Student: The target is a copper(I)-binding protein from Alphaproteobacteria, with this sequence: MTSRRAFTLALGAALCLAAPLGAQGTATETLEIAGGFARASPKVASAGAGFMTIRSLGPADRLIGFRSPICEGPELHTHVNENGMMRMREVEAIEIPANGEAVLEPGGLHLMFIDLASQLVEGETVEVTLQFEQAGEVTLAIPVKGPGAMQ

The starting minibinder is: ESAYEKAMKKAKEELAKEVKTKEDAEKLARAMSDFANEALKQDIKKLEEALKVAYEILVKLQKNAELFREQVYDVWLEIMRLNEKILELQ

This is the structural model for those sequences.
Amino acid sequence: MTSRRAFTLALGAALCLAAPLGAQGTATETLEIAGGFARASPKVASAGAGFMTIRSLGPADRLIGFRSPICEGPELHTHVNENGMMRMREVEAIEIPANGEAVLEPGGLHLMFIDLASQLVEGETVEVTLQFEQAGEVTLAIPVKGPGAMQ
Amino acid sequence: ESAYEKAMKKAKEELAKEVKTKEDAEKLARAMSDFANEALKQDIKKLEEALKVAYEILVKLQKNAELFREQVYDVWLEIMRLNEKILELQ
Repeated sequence: MTSRRAFTLALGAALCLAAPLGAQGTATETLEIAGGFARASPKVASAGAGFMTIRSLGPADRLIGFRSPICEGPELHTHVNENGMMRMREVEAIEIPANGEAVLEPGGLHLMFIDLASQLVEGETVEVTLQFEQAGEVTLAIPVKGPGAMQ
Repeated sequence: ESAYEKAMKKAKEELAKEVKTKEDAEKLARAMSDFANEALKQDIKKLEEALKVAYEILVKLQKNAELFREQVYDVWLEIMRLNEKILELQ
């Protein structure tokens, strides 16, 4: 299956194998990341979406980007309403408030996997390396859930 | 003719046209958004019809994804909304 290449590319996430199934999470000294998932996509789709909750354990931070072996064009997006039409718009960063959280969720802020290298297949995992302005890079594996999953 | 049927016909009409410019792509994406909005009020069968049309539109726009990047994003949003609703109703 096309996701076997994505699974192989997740070798750097071996540390996340101890995390509970279905809630692939990780923590650094300053951040907790939980509830991560991507939505399955059909083979014809060249883009996909990912979601998670990012909580600060103290200082404020900014998610300024990410990378993943599954796509060539990682982007951070939000939704806006323009003249009655909901649109996705790229943002430069997602703010993580001090002692607070940023929620990346369907209908809100999210990761966009542009130009997928392989299909997002339900039941598999995707490696994501988040890039924080202060905390640096954090690598995790998130499960791929159904096309309309909310969590 | 219902609002759903009008929106569906409009989306299919725009899908049938050549899409050469950003303006052409915007009209197609807008028609799909209007269709999806009507479909979200309907049963699973009509939601699945709208989803099918949305994927056809996506494929067409992806043929020139660099020029039509914003419209590809717009249609992908509608696909996500339709899938969310289908799951909710199951």

Tutor: Every structure here is modelled, and every statement about binding is a prediction drawn from those models, not a measurement.

Student: The binder's D74 forms a salt bridge with the target's R87 and rests against M85. What does D74M do?

Tutor: Predicted affinity falls, and the mutant has no reliable placement on the target. Methionine cannot pair with arginine's positive charge, so losing the salt bridge is a likely cause.

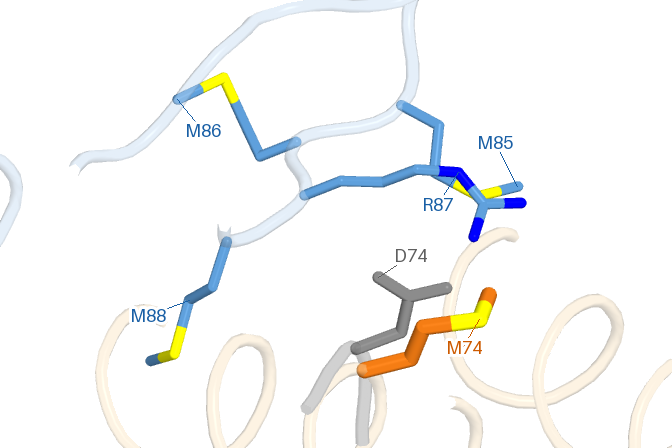
D74M is shown with the old side chain in gray, the new one in orange and target residues M85, M86, R87 and M88 in blue. Throughout, dashed lines are the polar contacts of just the one model drawn; the discussion ignores those that don't recur across predictions.

Student: What about E26W in helix 2, where the glutamate has no steady contact with the target?

Tutor: It is predicted to bind worse than the parent sequence, so E26 stays. Its position on the target is uncertain, and the contacts don't explain the loss.

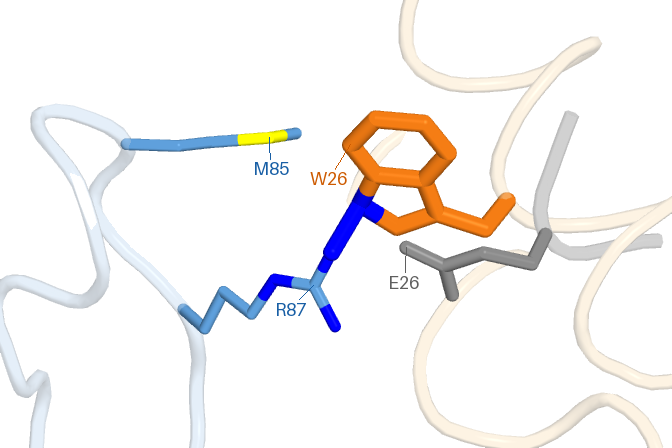
E26W appears with target residues M85 and R87.

Student: In helix 4, Y73 hydrogen-bonds to the target's E75 and lies against H77, M88 and I114. How does Y73L fare?

Tutor: Predicted affinity rises sharply, and this mutant becomes the parent sequence. Leucine gives up E75 and H77 but keeps M88 and I114. Elsewhere, the binder's N37 and W76 gain hydrogen bonds to the target backbone at G84 and A47, respectively, and W76 trades contact with A45 for A49. A smaller nonpolar side chain may let the helices settle more snugly.

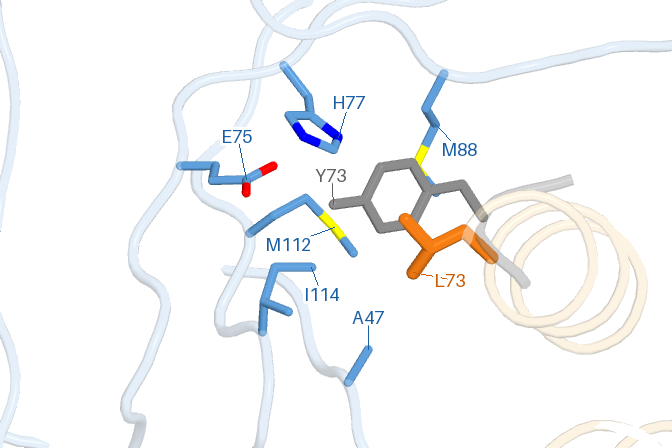
Y73L is drawn among target residues E75, H77, M88 and I114.

Student: And L73F/N83M? The binder's L73 touches the target's M88 and I114, while the binder's N83 meets P147.

Tutor: That pair comes out behind in the prediction and is dropped. F73 adds contact with H77 and M112, and M83 still meets P147, but the binder's N37 loses its hydrogen bond and R81 leaves the target's M86. An aromatic ring may hinder close seating, although the two mutations' effects can't be separated.

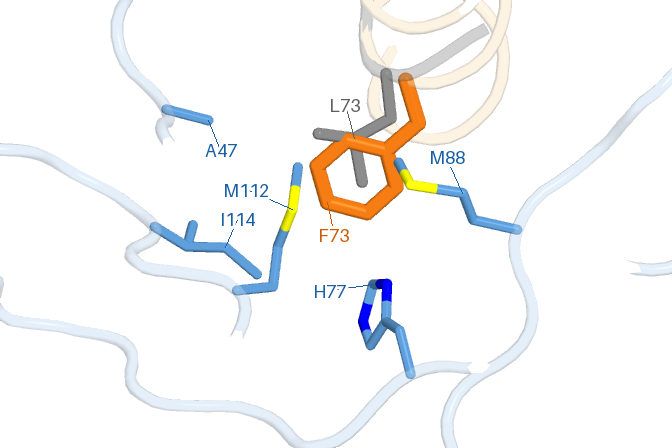
L73F is shown with target residues H77, M88, M112 and I114.

Student: Y55, in helix 3, sits against the target's P42, and the binder's E70 has no lasting partner there. What happens with Y55L/E70N?

Tutor: It is predicted to destabilize the complex greatly, and no dependable binding arrangement emerges. The mutant removes both an aromatic ring and a negative charge, so either mutation, or their combination, could be responsible.

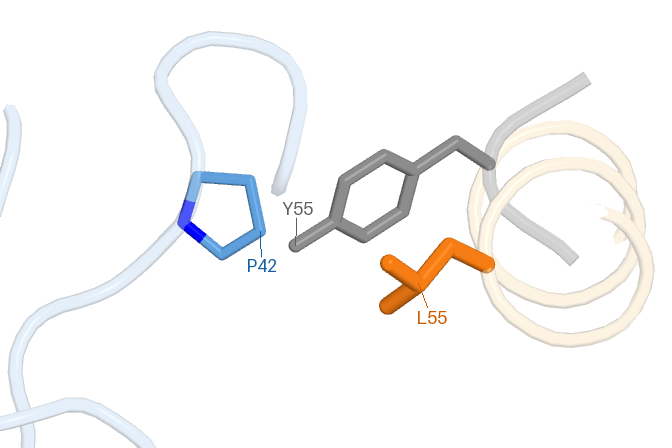
Y55L is laid onto the parent's pose beside the target's P42.

Student: How about L58I/L87S? L58 contacts the target's A45, and L87 only grazes G148 and A149.

Tutor: This mutant scores far below the parent sequence, with no trustworthy docked structure. Isoleucine branches nearer the backbone, and serine is small and polar. Either might spoil a nonpolar fit, but neither is isolated here.

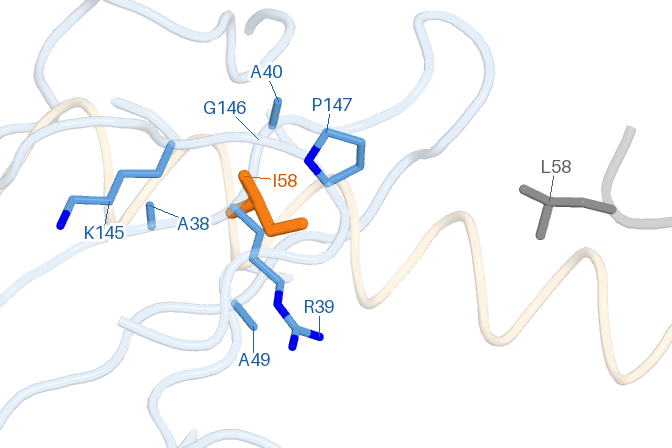
L58I is overlaid on the parent's pose, with target residues including R39, A40, A49 and P147.

Student: Q62 hydrogen-bonds to the target's backbone at V44 and S46, and to the S46 side chain. What does Q62F give?

Tutor: A large fall in predicted affinity. Phenylalanine lies against V44, A45 and S46 but cannot make those bonds, and the binder's W76 also loses its bond to A47. This target loop seems to need a polar partner for its exposed backbone.

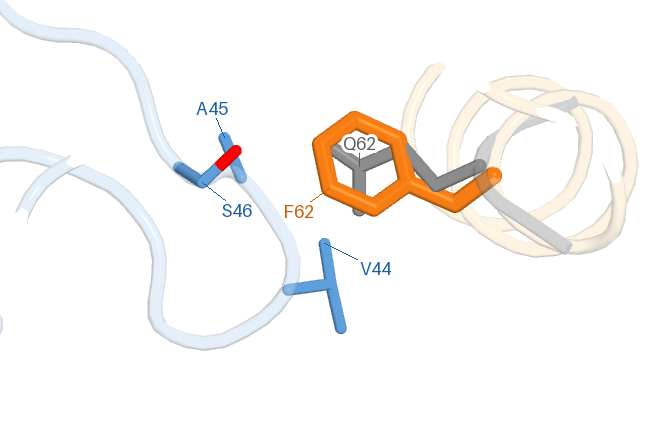
Q62F appears beside target residues V44, A45 and S46.

Student: Back at L73, against the target's M88 and I114, what about L73V?

Tutor: It is predicted to bind far worse. Valine keeps M88 but loses I114, and packing from the binder's D74 and R81 onto the target's R87 and M86 also goes. Valine is probably too short to span this patch.

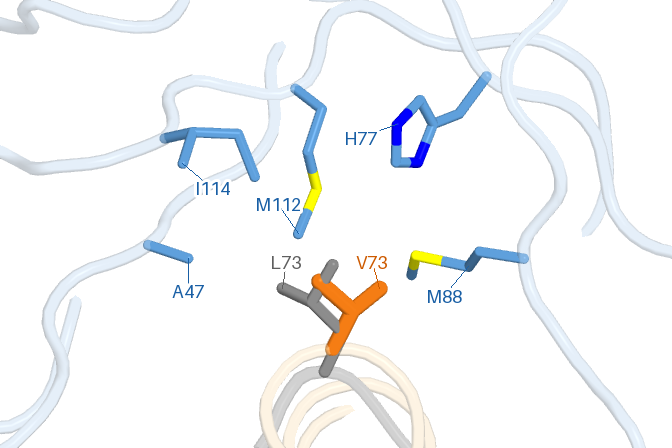
L73V is drawn with target residues H77, M88, M112 and I114.

Student: What does L58E do, where leucine rests on the target's A45?

Tutor: It comes out far behind in the prediction, without a convincing placement. Putting a charge against alanine's methyl group would plausibly cost glutamate its surrounding water and offer nothing in return.

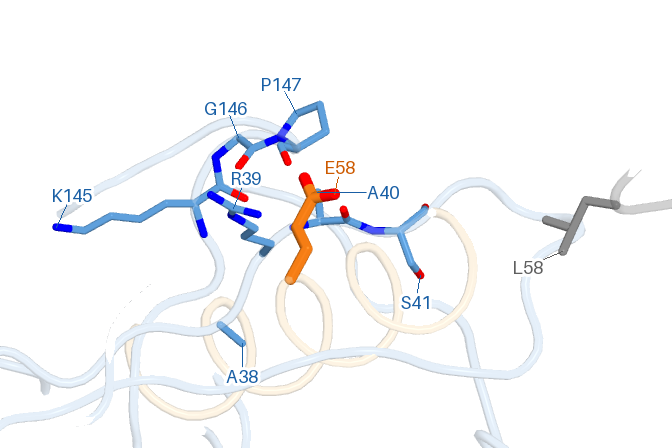
L58E is superimposed on the parent's pose, with target residues including R39, S41, K145 and P147.

Student: In the current parent sequence, E26 forms a salt bridge with the target's R87, and Y55 still meets P42. How does E26D/Y55L compare?

Tutor: It is predicted to stabilize the complex, so both mutations join Y73L in the parent sequence. L55 keeps the P42 contact, while the shorter D26 has no steady target partner. The binder's R30 is no longer close to R87, and relief of that repulsion may outweigh the lost bridge and some lost packing by D74 and E84. Neither mutation earns the credit alone, but L55 is evidently tolerated here, despite the result with E70N.

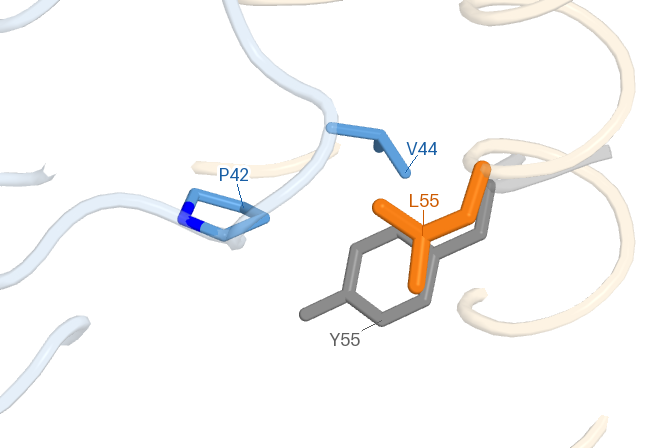
Y55L is shown next to target residues P42 and V44.

Student: And L73I, at the leucine that faces the target's M88 and I114?

Tutor: Predicted affinity falls steeply. Isoleucine touches I114 but not M88. It is the same size as leucine, so shape probably matters: like valine, it branches right beside the backbone, which restricts its reach and suits a helix less well.

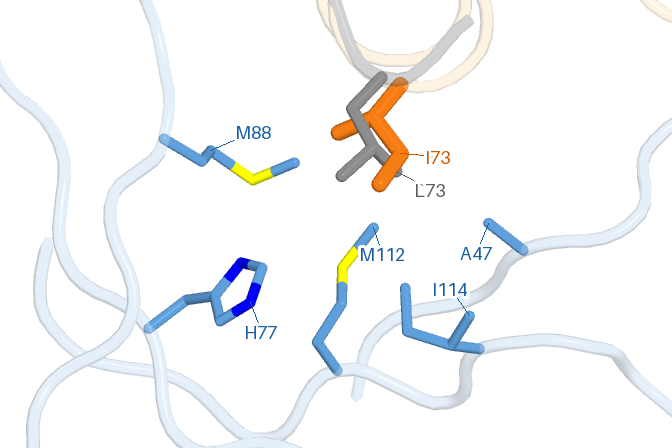
L73I appears among target residues H77, M88, M112 and I114.

Student: W76 hydrogen-bonds to the target's A47 backbone and covers A47, G48, A49, M88 and M112. What happens with W76T?

Tutor: The mutant comes out ahead in the prediction and becomes the parent sequence. Threonine merely brushes A47, while the binder's M80 now reaches A49 and R81 loses M86. The contacts don't readily explain the gain; perhaps the bulky ring crowds the interface.

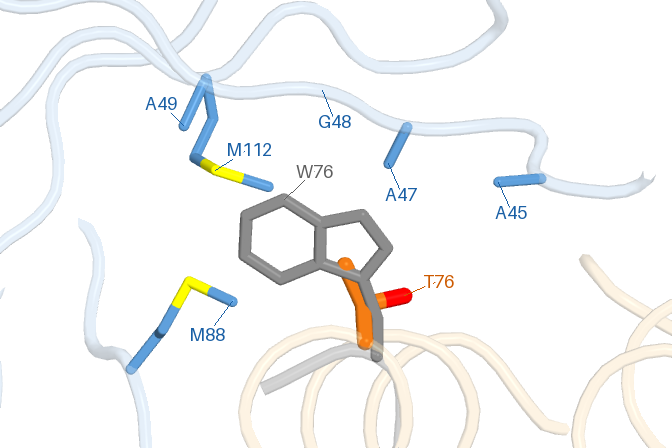
W76T is drawn with target residues A47, G48, A49, M88 and M112.

Student: V72 makes only glancing contact with the target's S46. What does V72I do?

Tutor: Predicted affinity is essentially unchanged, so valine stays. Isoleucine skims S46 just as lightly, suggesting that the extra carbon finds little to hold.

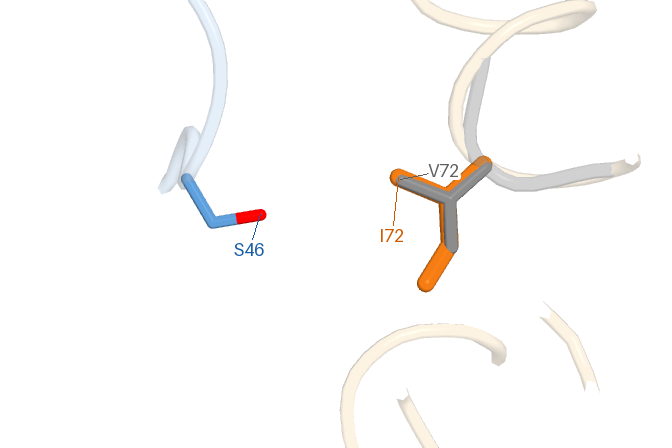
V72I is shown near the target's S46.

Student: R30 hydrogen-bonds to the backbone of the target's N83 and leans on M85. How does R30V fare?

Tutor: It scores about level with the parent sequence, and R30 is kept. Valine loses the hydrogen bond and scarcely reaches M85, so those contacts appear to bring little net benefit.

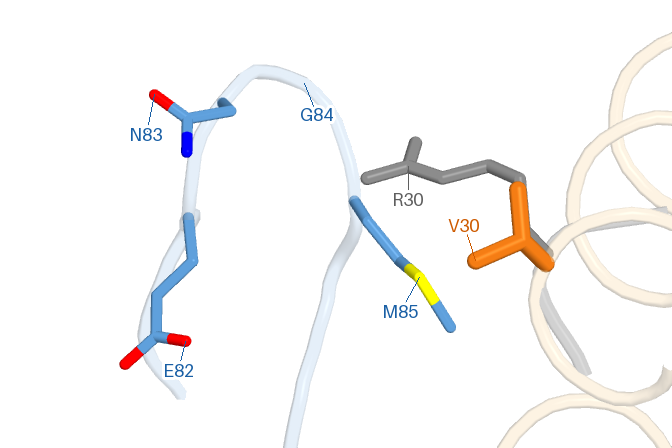
R30V appears with target residues E82, N83, G84 and M85.

Student: What about T76I, where threonine just brushes the target's A47?

Tutor: It is predicted to bind about equally well, and T76 remains. Isoleucine sits more fully on A47, apparently to no advantage. Both a polar and a nonpolar side chain of modest size seem acceptable here.

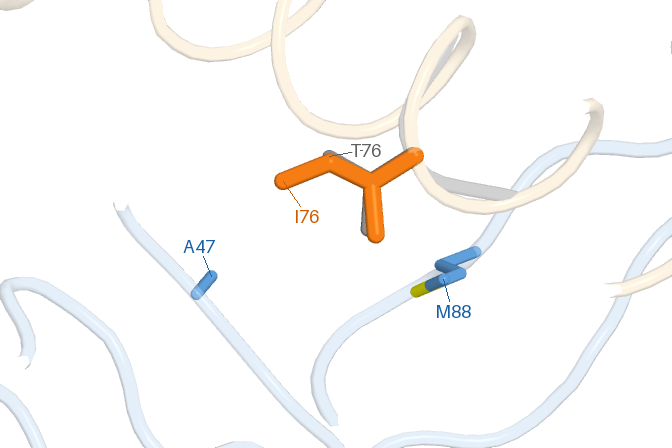
T76I is drawn beside target residues A47 and M88.

Student: Which design is the best overall?

Tutor: The one carrying E26D/Y55L/Y73L/W76T. It is predicted to bind far better than the starting design, and its interface is modelled with confidence. Its sequence is: ESAYEKAMKKAKEELAKEVKTKEDADKLARAMSDFANEALKQDIKKLEEALKVALEILVKLQKNAELFREQVLDVTLEIMRLNEKILELQ

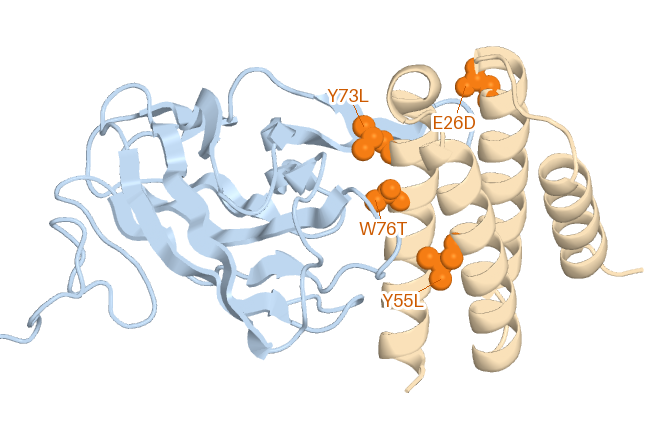
The whole final complex shows the target in pale blue and the binder in pale orange, with side chains that differ from the start as orange spheres.

Student: So what does this target want from a binder?

Tutor: The predictions favor well-fitted nonpolar side chains on helices 3 and 4, supported by specific polar contacts. On helix 4, position 73 does best with leucine, facing the target's I114; tyrosine, valine and isoleucine all do much worse. Position 76 favors threonine or isoleucine over tryptophan, and position 74 an acid to pair with the target's R87. In the final model, the binder's L77 also lies across H79, M86, R87 and M88, and its E84 forms a salt bridge with R39, though no mutant tests either.

On helix 3, the predictions favor glutamine at 62, bonding to the target's V44 and S46, and leucine at 58 against A45, while leucine at 55 can serve against P42. Binder positions 30 and 72 look more forgiving. The changes to avoid are a negative charge at 58, a nonpolar ring at 62, branching beside the backbone at 73 and loss of the acid at 74.